We started from an antibody Fv, a heavy chain (HC) paired with a light chain (LC), for which the prediction found no settled position on its target, a DUF2622 domain-containing protein from Winslowiella.

The target sequence was: MANFTVRIELNQATYDDLERLHDLLLAAGYSNLIEDISGTRFYLPLKEYVLASNSSAQQVLKQVERIAASVRPDPKILVTEAVSRCWLLAER

The starting design was: VH: QVQLQESGPGLVKPSETLSVTCTVSGGSIDYPLFQWGWIRQPPGKGLEWIGSIDVYGKAYYNPSLKSRVTISVDTSKNQFSLKLSSVTAADTAVYYCARFQGDIDDNGDVEGFRHANHWGQGTLVTVSS VL: DIQMTQSPSTLSASVGDSVTITCRASQSISSELAWYQQKPGKAPKLLIYKASSLRSGVPSRFSGSGSGTEFTLTISSLQPDDFATYYCQQYDSYPLTFGQGTKLEIK

Predicted complex (target, then binder):
């Protein structure tokens, strides 16, 4: 089980595009919340999502590309398999 | 397709607290892209913004109402609420809940203040003895 | 507080006409202006944001223009569905404020 952080930028996105992308990513198991060891959840910056999965980073990239491209062509995507993460974010 | 639905008592006595709850369906209140707020319309009159709140709990209130208004969010119920204390007949209005959004820059960041892109159907609250 | 003044208060027109509604801000609001349509017994509906950007699904006969203190909503080739009350709203600063409304009536 690996922890992924995904950053997605859509070219010239509208509010409707960002909302649709968000809904599709949540339906696919991605989250805009990051959880600490005590179970407290924090809001990620816009454009960032997390996923815990047995998939490879390349498989995660392919899935995110399919989702994002269905919203707007030529998305920019970065998938990172995290070793550790630290943050200063708003608590949910 | 996000939907907003107001609920609460339609009749409130003078000097008491008006309370309305907005239930959000078809979308999550748990997404910081949006703010959630209240607009009212006295019968036959125009629209007045009451206030808005973000998912972090930061609220923005119309100064004309600030001392009497509280807006709160319950993310577990996907709801947000309005309380308006010490009501008078002047507070009789249709109360709308709404989802507010700002403008997006070329980088996909949300700018500035907000306009209401989705509205509930409204609920009439009458302040009467 | 930024006051928004609409004119006219009431406008009578026929199907097929073109009409213009104006909205004036008491100070510059750049382009941070929205237009809403409201039919009797219904909630307002967002038509235009950022002075001139049409919301998805709004017919192209609606258009907006202006910046600074003076803004217009134009409805070309009026349809029966367009007879309603229209509100402008500034979102340049809190508190968010609305114009007093313009009622568009069938002649």
């Amino acid at each position: 089980m690996a922890n992924f952080t995904v950053r997605i930028e859509l070219n010239q996105a509208t509010y409707d595009d960002l909302e649709r992308l968000h809904d599709l990513l949540l339906a696919a198991g991605y989250s805009n919340l990051i959880e600490d060891i005590s179970g407290t959840r924090f809001y990620l910056p816009l454009k960032e999502y997390v996923l815990a999965s047995n998939s490879s980073a390349q498989q995660v990239l392919k899935q995110v590309e399919r989702i994002a491209a269905s919203v707007r062509p030529d998305p920019k995507i970065l998938v990172t398999e995290a070793v550790s993460r630290c943050w200063l974010l708003a608590e949910r | 397709q996000v939907q907003l639905q107001e609920s609460g008592p339609g009749l409130v006595k003078p000097s008491e607290t008006l309370s309305v709850t907005c239930t959000v369906s078809g979308g999550s209140i748990d997404y910081p892209l949006f703010q959630w707020g209240w607009i009212r319309q006295p019968p036959g009159k125009g629209l007045e913004w009451i206030g808005s709140i973000d998912v972090y709990g930061k609220a923005y209130y119309n100064p004309s109402l600030k001392s009497r208004v509280t807006i709160s969010v319950d993310t577990s119920k996907n709801q947000f609420s309005l309380k308006l204390s010490s009501v008078t007949a002047a507070d009789t209005a249709v109360y709308y809940c709404a989802r507010f959004q700002g403008d997006i820059d070329d980088n996909g960041d949300v700018e500035g203040f907000r306009h209401a892109n989705h509205w509930g159907q409204g609920t009439l609250v009458t302040v009467s003895s | 507080d930024i006051q928004m003044t609409q004119s006219p208060s009431t406008l009578s027109a026929s199907v097929g006409d073109s009409v213009t509604i104006t909205c004036r801000a008491s100070q510059s609001i750049s382009s941070e202006l929205a237009w809403y349509q409201q039919k009797p017994g219904k909630a307002p509906k967002l038509l235009i944001y950022k002075a001139s950007s049409l919301r998805s699904g709004v017919p192209s006969r609606f258009s907006g223009s202006g910046s600074g203190t003076e803004f217009t909503l134009t409805i070309s080739s009026l349809q029966p569905d367009d007879f309603a009350t229209y509100y402008c709203q500034q979102y340049d600063s809190y508190p968010l404020t609305f114009g007093q409304g313009t009622k568009l009536e069938i002649k």

Every structure and outcome here was computed, with a modelled interface standing in for any experiment. Residue numbers simply run along each chain, without an antibody numbering scheme.

Round one paired HC D30N with Y31R in CDR-H1, where neither original residue had contacts we could trust. The pair ranked worse. Removing a negative charge and adding a positive one left the Fv still unplaced, so there were no contacts to explain the drop.

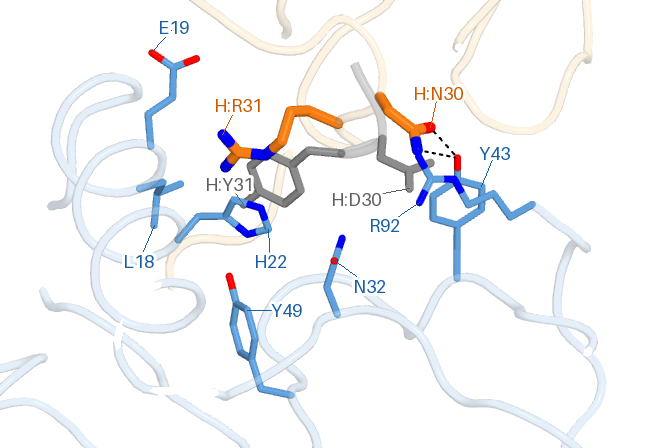
HC D30N and Y31R near target E19, H22 and Y43, with old side chains in gray, new ones in orange and target residues in blue. These views use one predicted model apiece and draw its polar contacts as dashes; some don't hold up in repeat predictions, and the text doesn't count them.

Round two returned to the start and made HC G102W and I104V in CDR-H3, again with no reliable contacts to go on. The calculation disfavored them. The pose remained uncertain, and neither mutation could be singled out.

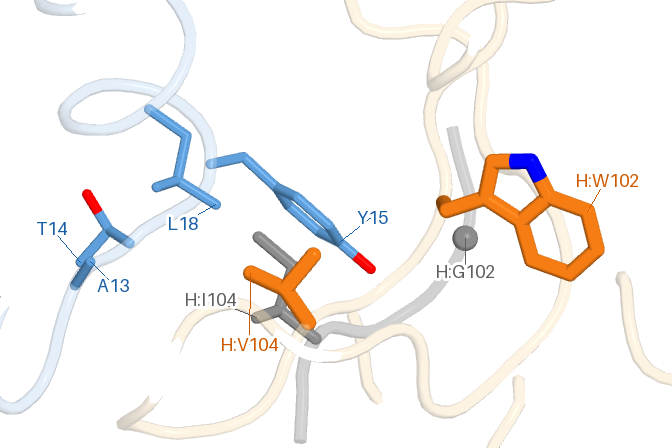
HC G102W and I104V with target A13, T14, Y15 and L18.

Round three combined HC Y31I in CDR-H1 with V110P in CDR-H3, two more positions without a defined partner. This design ranked far better and became the parent sequence. The Fv now had a confident pose, with HC I31 against E19 and H22 of a target helix, and HC P110 against target Y15 and L46. A compact hydrophobic side chain may have fitted the helix better than tyrosine, and proline may have steadied the long CDR-H3, but the two were never tried separately.

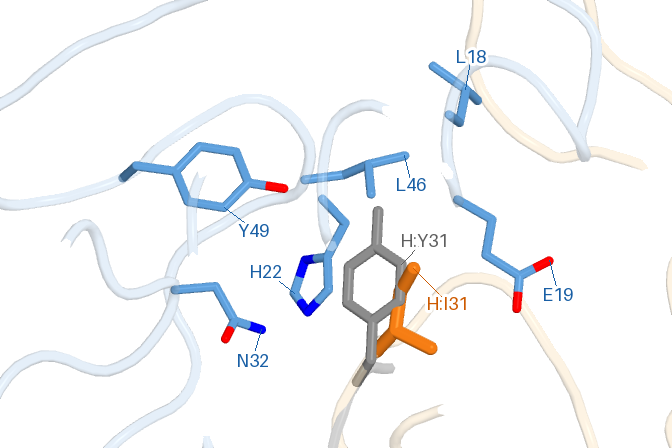
HC Y31I with target L18, E19, H22 and L46.

In round four came HC P32A and D103Y. The proline had only grazed target N32 and L46, and the aspartate had grazed target Y15. The pair was predicted to be deleterious. HC A32 kept a faint contact with target L46, and HC Y103 made no more of target Y15 than aspartate had. The HC D30 backbone gained a hydrogen bond to target N32, but HC I31 came away from target E19, which may have been part of the cost.

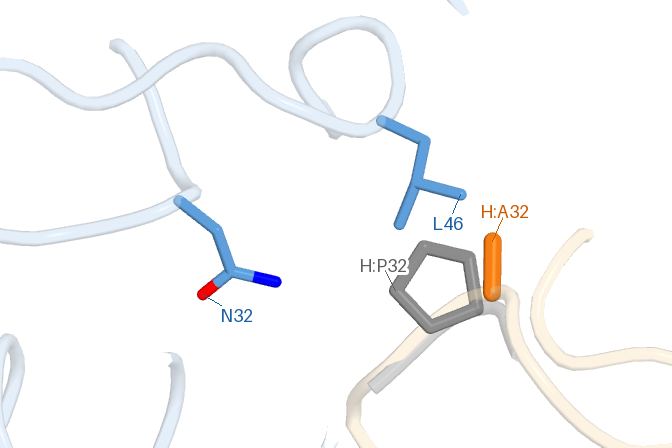
HC P32A beside target N32 and L46.

Round five tried HC G108D, at a CDR-H3 glycine that lightly brushed target L18 and K47. It was predicted to bind worse. The aspartate lay against target Q12 and hydrogen-bonded to the backbone of target A13. Meanwhile HC P110 picked up target L18, and HC L33 lost target L46. Perhaps the loop needed glycine's flexibility more than a new polar contact.

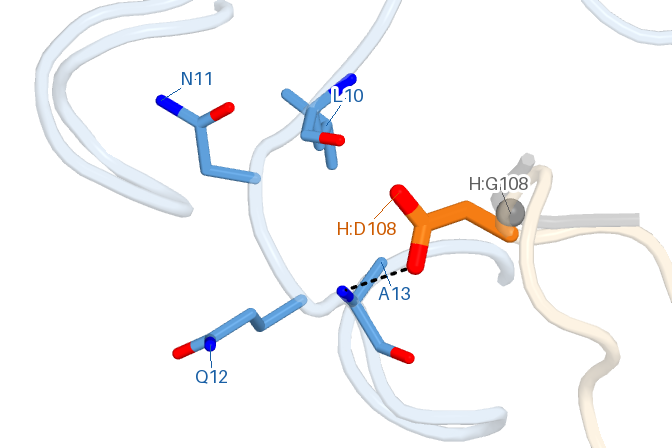
HC G108D with target L10, N11, Q12 and A13.

Round six was HC G102A, at a glycine whose backbone hydrogen-bonded to target Y15. The calculation strongly disfavored it. One added methyl group was enough to lose the confident pose, suggesting that this position either had no room for a side chain or needed a backbone shape that glycine adopts most easily.

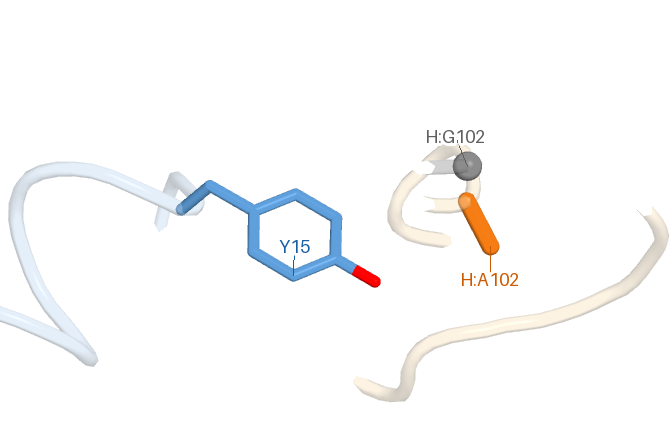
HC G102A next to target Y15.

Two residues along, HC I104 rested on that same target Y15, and round seven made I104L. This was predicted to be neutral, and the parent sequence stayed. Leucine reached target T14 and L18 as well as Y15. Apparently either hydrophobic shape would serve, and touching more residues brought no advantage in itself.

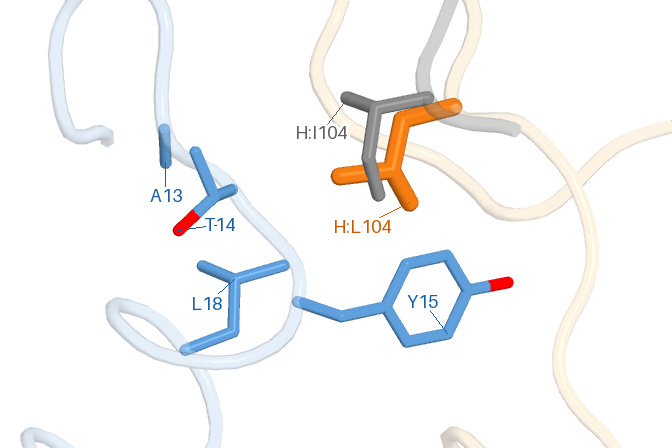
HC I104L with target A13, T14, Y15 and L18.

Round eight made HC L33A and Y56A together. The leucine had nestled among target Y15, L18, E19 and L46, while the CDR-H2 tyrosine had covered target Y43 and A90. The design ranked far worse. It no longer had a dependable pose, probably because alanines could not replace so much buried surface, though we could not apportion the loss between the two.

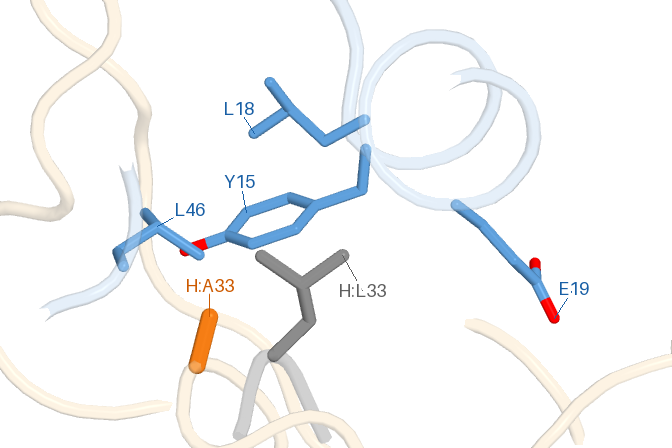
HC L33A with target Y15, L18, E19 and L46.

For round nine we went back to the proline that skimmed target N32 and L46, with HC P32W. The mutation was predicted to be harmful. Tryptophan did pack against target L46 and Y49, but HC L33 lost its own contact with L46. The large ring may have gained its place at its neighbour's expense.

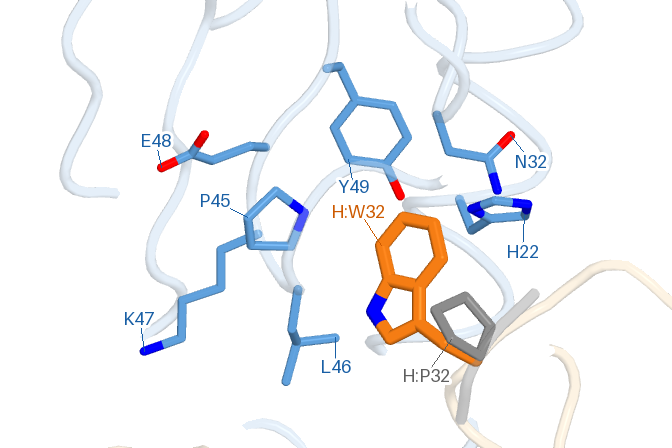
HC P32W with target N32, L46, K47 and Y49.

Round ten introduced HC R99Y in CDR-H3, where the arginine had formed a salt bridge with target E19. It was predicted to bind far worse. Tyrosine still hydrogen-bonded to the glutamate, and the HC D30 backbone bonded to target N32, but HC I31 slipped off target E19 and HC P110 off target Y15. A neutral hydroxyl was likely a poor substitute for a positive charge facing this acidic residue.

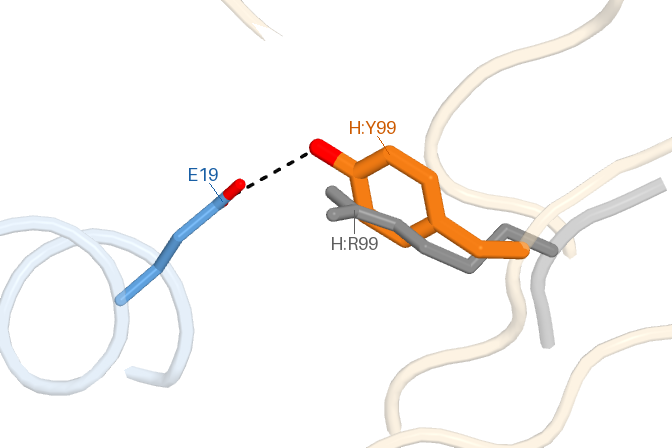
HC R99Y opposite target E19.

Round eleven joined HC P32F to R114Y. Both old residues were at the margin, the proline by target N32 and L46 and the CDR-H3 arginine by target Y15. The calculation came down heavily against the pair. HC F32 packed on target L46, HC Y114 remained barely in reach of target Y15, and the HC L33 backbone gained a hydrogen bond to that target tyrosine. These contacts did not explain so large a drop, and either mutation could have been responsible.

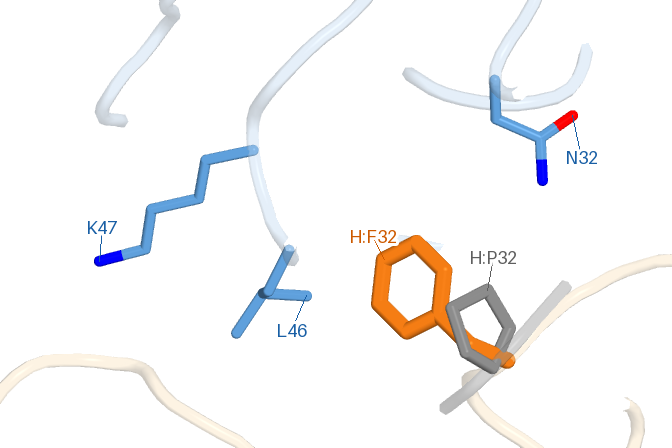
HC P32F with target N32, L46 and K47.

In round twelve, HC F34P replaced a CDR-H1 ring that lay against target Y15 and E19. It ranked far worse. The model could no longer place the Fv with confidence. Proline removed the aromatic surface and also constrained the backbone, and either could have unsettled the loop.

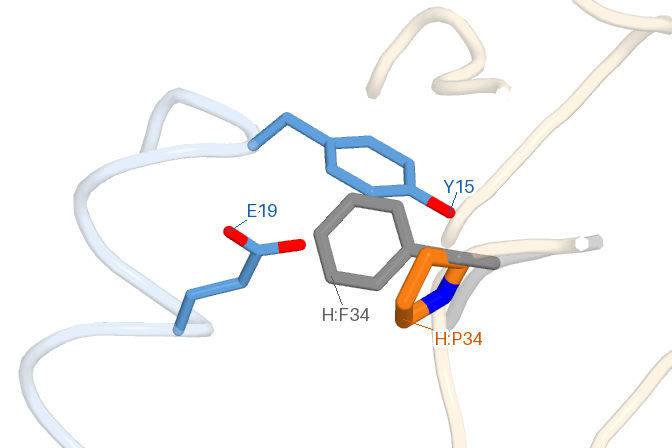
HC F34P with target Y15 and E19.

Round thirteen changed the same ring, with its contacts to target Y15 and E19, through HC F34M, and added HC E111N at a CDR-H3 residue that just reached target Y15. The pair was predicted to be strongly deleterious. Methionine kept target Y15 but not E19, and the asparagine remained peripheral. Elsewhere, the HC L33 backbone bonded to target Y15, HC I104 reached target T14 and HC P110 reached target L18. Taken with the previous round, this suggested a need for the ring at HC 34, although E111N may have contributed.

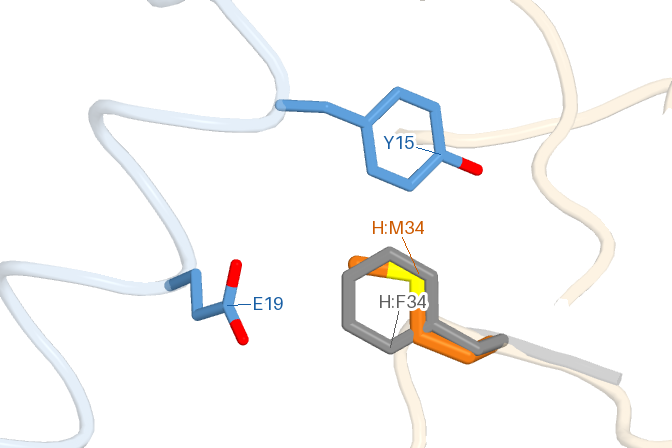
HC F34M with target Y15 and E19.

Round fourteen made HC P32G, again at the proline in glancing contact with target N32 and L46. This was favored by the calculation and became the parent sequence. Glycine hardly touched target L46, while the HC D30 backbone gained a hydrogen bond to target N32. That bond had also appeared in the lower-ranked designs of rounds four and ten, so it was no guarantee of improvement. Since alanine, tryptophan and phenylalanine here had all appeared in disfavored designs, glycine plausibly helped by letting CDR-H1 relax against the target.

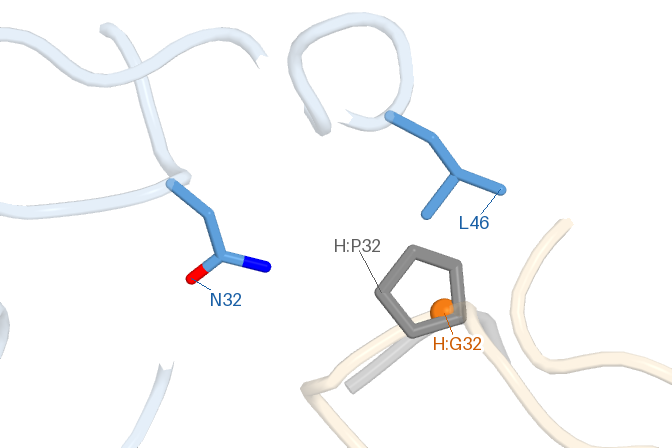
HC P32G beside target N32 and L46.

Round fifteen tried HC G108D on this new parent sequence, where the glycine still brushed target L18 and K47. It ranked worse. The aspartate hydrogen-bonded to the backbones of target Q12 and A13, while HC I31 lost target E19. On both backgrounds, then, new bonds to that part of the target came with lost packing in CDR-H1, as though the Fv had shifted to accommodate them.

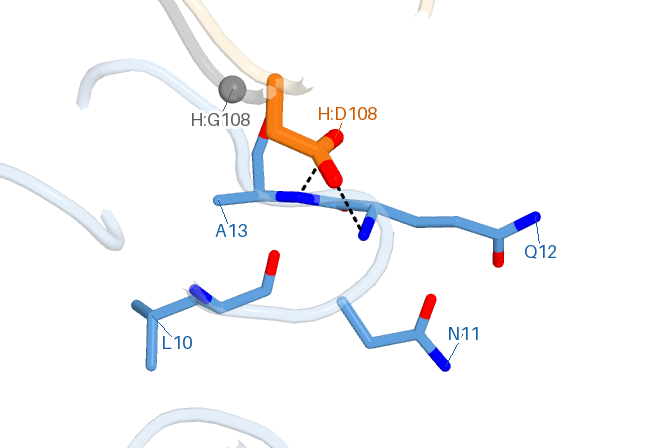
HC G108D with target L10, N11, Q12 and A13.

The best design overall came from round fourteen. It carried HC Y31I, P32G and V110P with an unchanged LC, had a confident predicted interface, and ranked far better than the start.

Its sequence was: VH: QVQLQESGPGLVKPSETLSVTCTVSGGSIDIGLFQWGWIRQPPGKGLEWIGSIDVYGKAYYNPSLKSRVTISVDTSKNQFSLKLSSVTAADTAVYYCARFQGDIDDNGDPEGFRHANHWGQGTLVTVSS VL: DIQMTQSPSTLSASVGDSVTITCRASQSISSELAWYQQKPGKAPKLLIYKASSLRSGVPSRFSGSGSGTEFTLTISSLQPDDFATYYCQQYDSYPLTFGQGTKLEIK

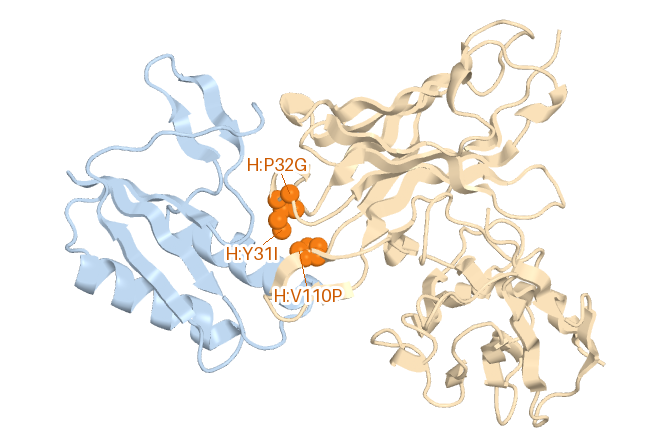
The whole final complex, with the target in pale blue, the binder in pale orange and side chains that differ from the start as orange spheres.

So what did this target want? The predictions favored an HC interface centred on the helix bearing target Y15, L18, E19 and H22. That face was covered by hydrophobic residues: isoleucine at HC 31, leucine at HC 33, phenylalanine at HC 34, isoleucine or leucine at HC 104, and proline at HC 110, which also reached target L46. Target Y15 further lay against HC Q101 and hydrogen-bonded to the backbones of HC G102 and D103.

Around that core, opposite charges met: HC R99 with target E19, HC D30 with target R92, and HC D109 with target K47, which also bonded to the HC N107 backbone. Of these salt bridges, only the first was probed by a single mutation. Target Y43, on a strand, was covered by HC D30, V55 and Y56.

The predictions also favored glycine at HC 32, 102 and 108. They argued against bulk at HC 32, against losing the charge at HC 99 or the ring at HC 34, against trimming HC L33 and Y56 together, and against gaining contacts at the rim while loosening the packing at the centre.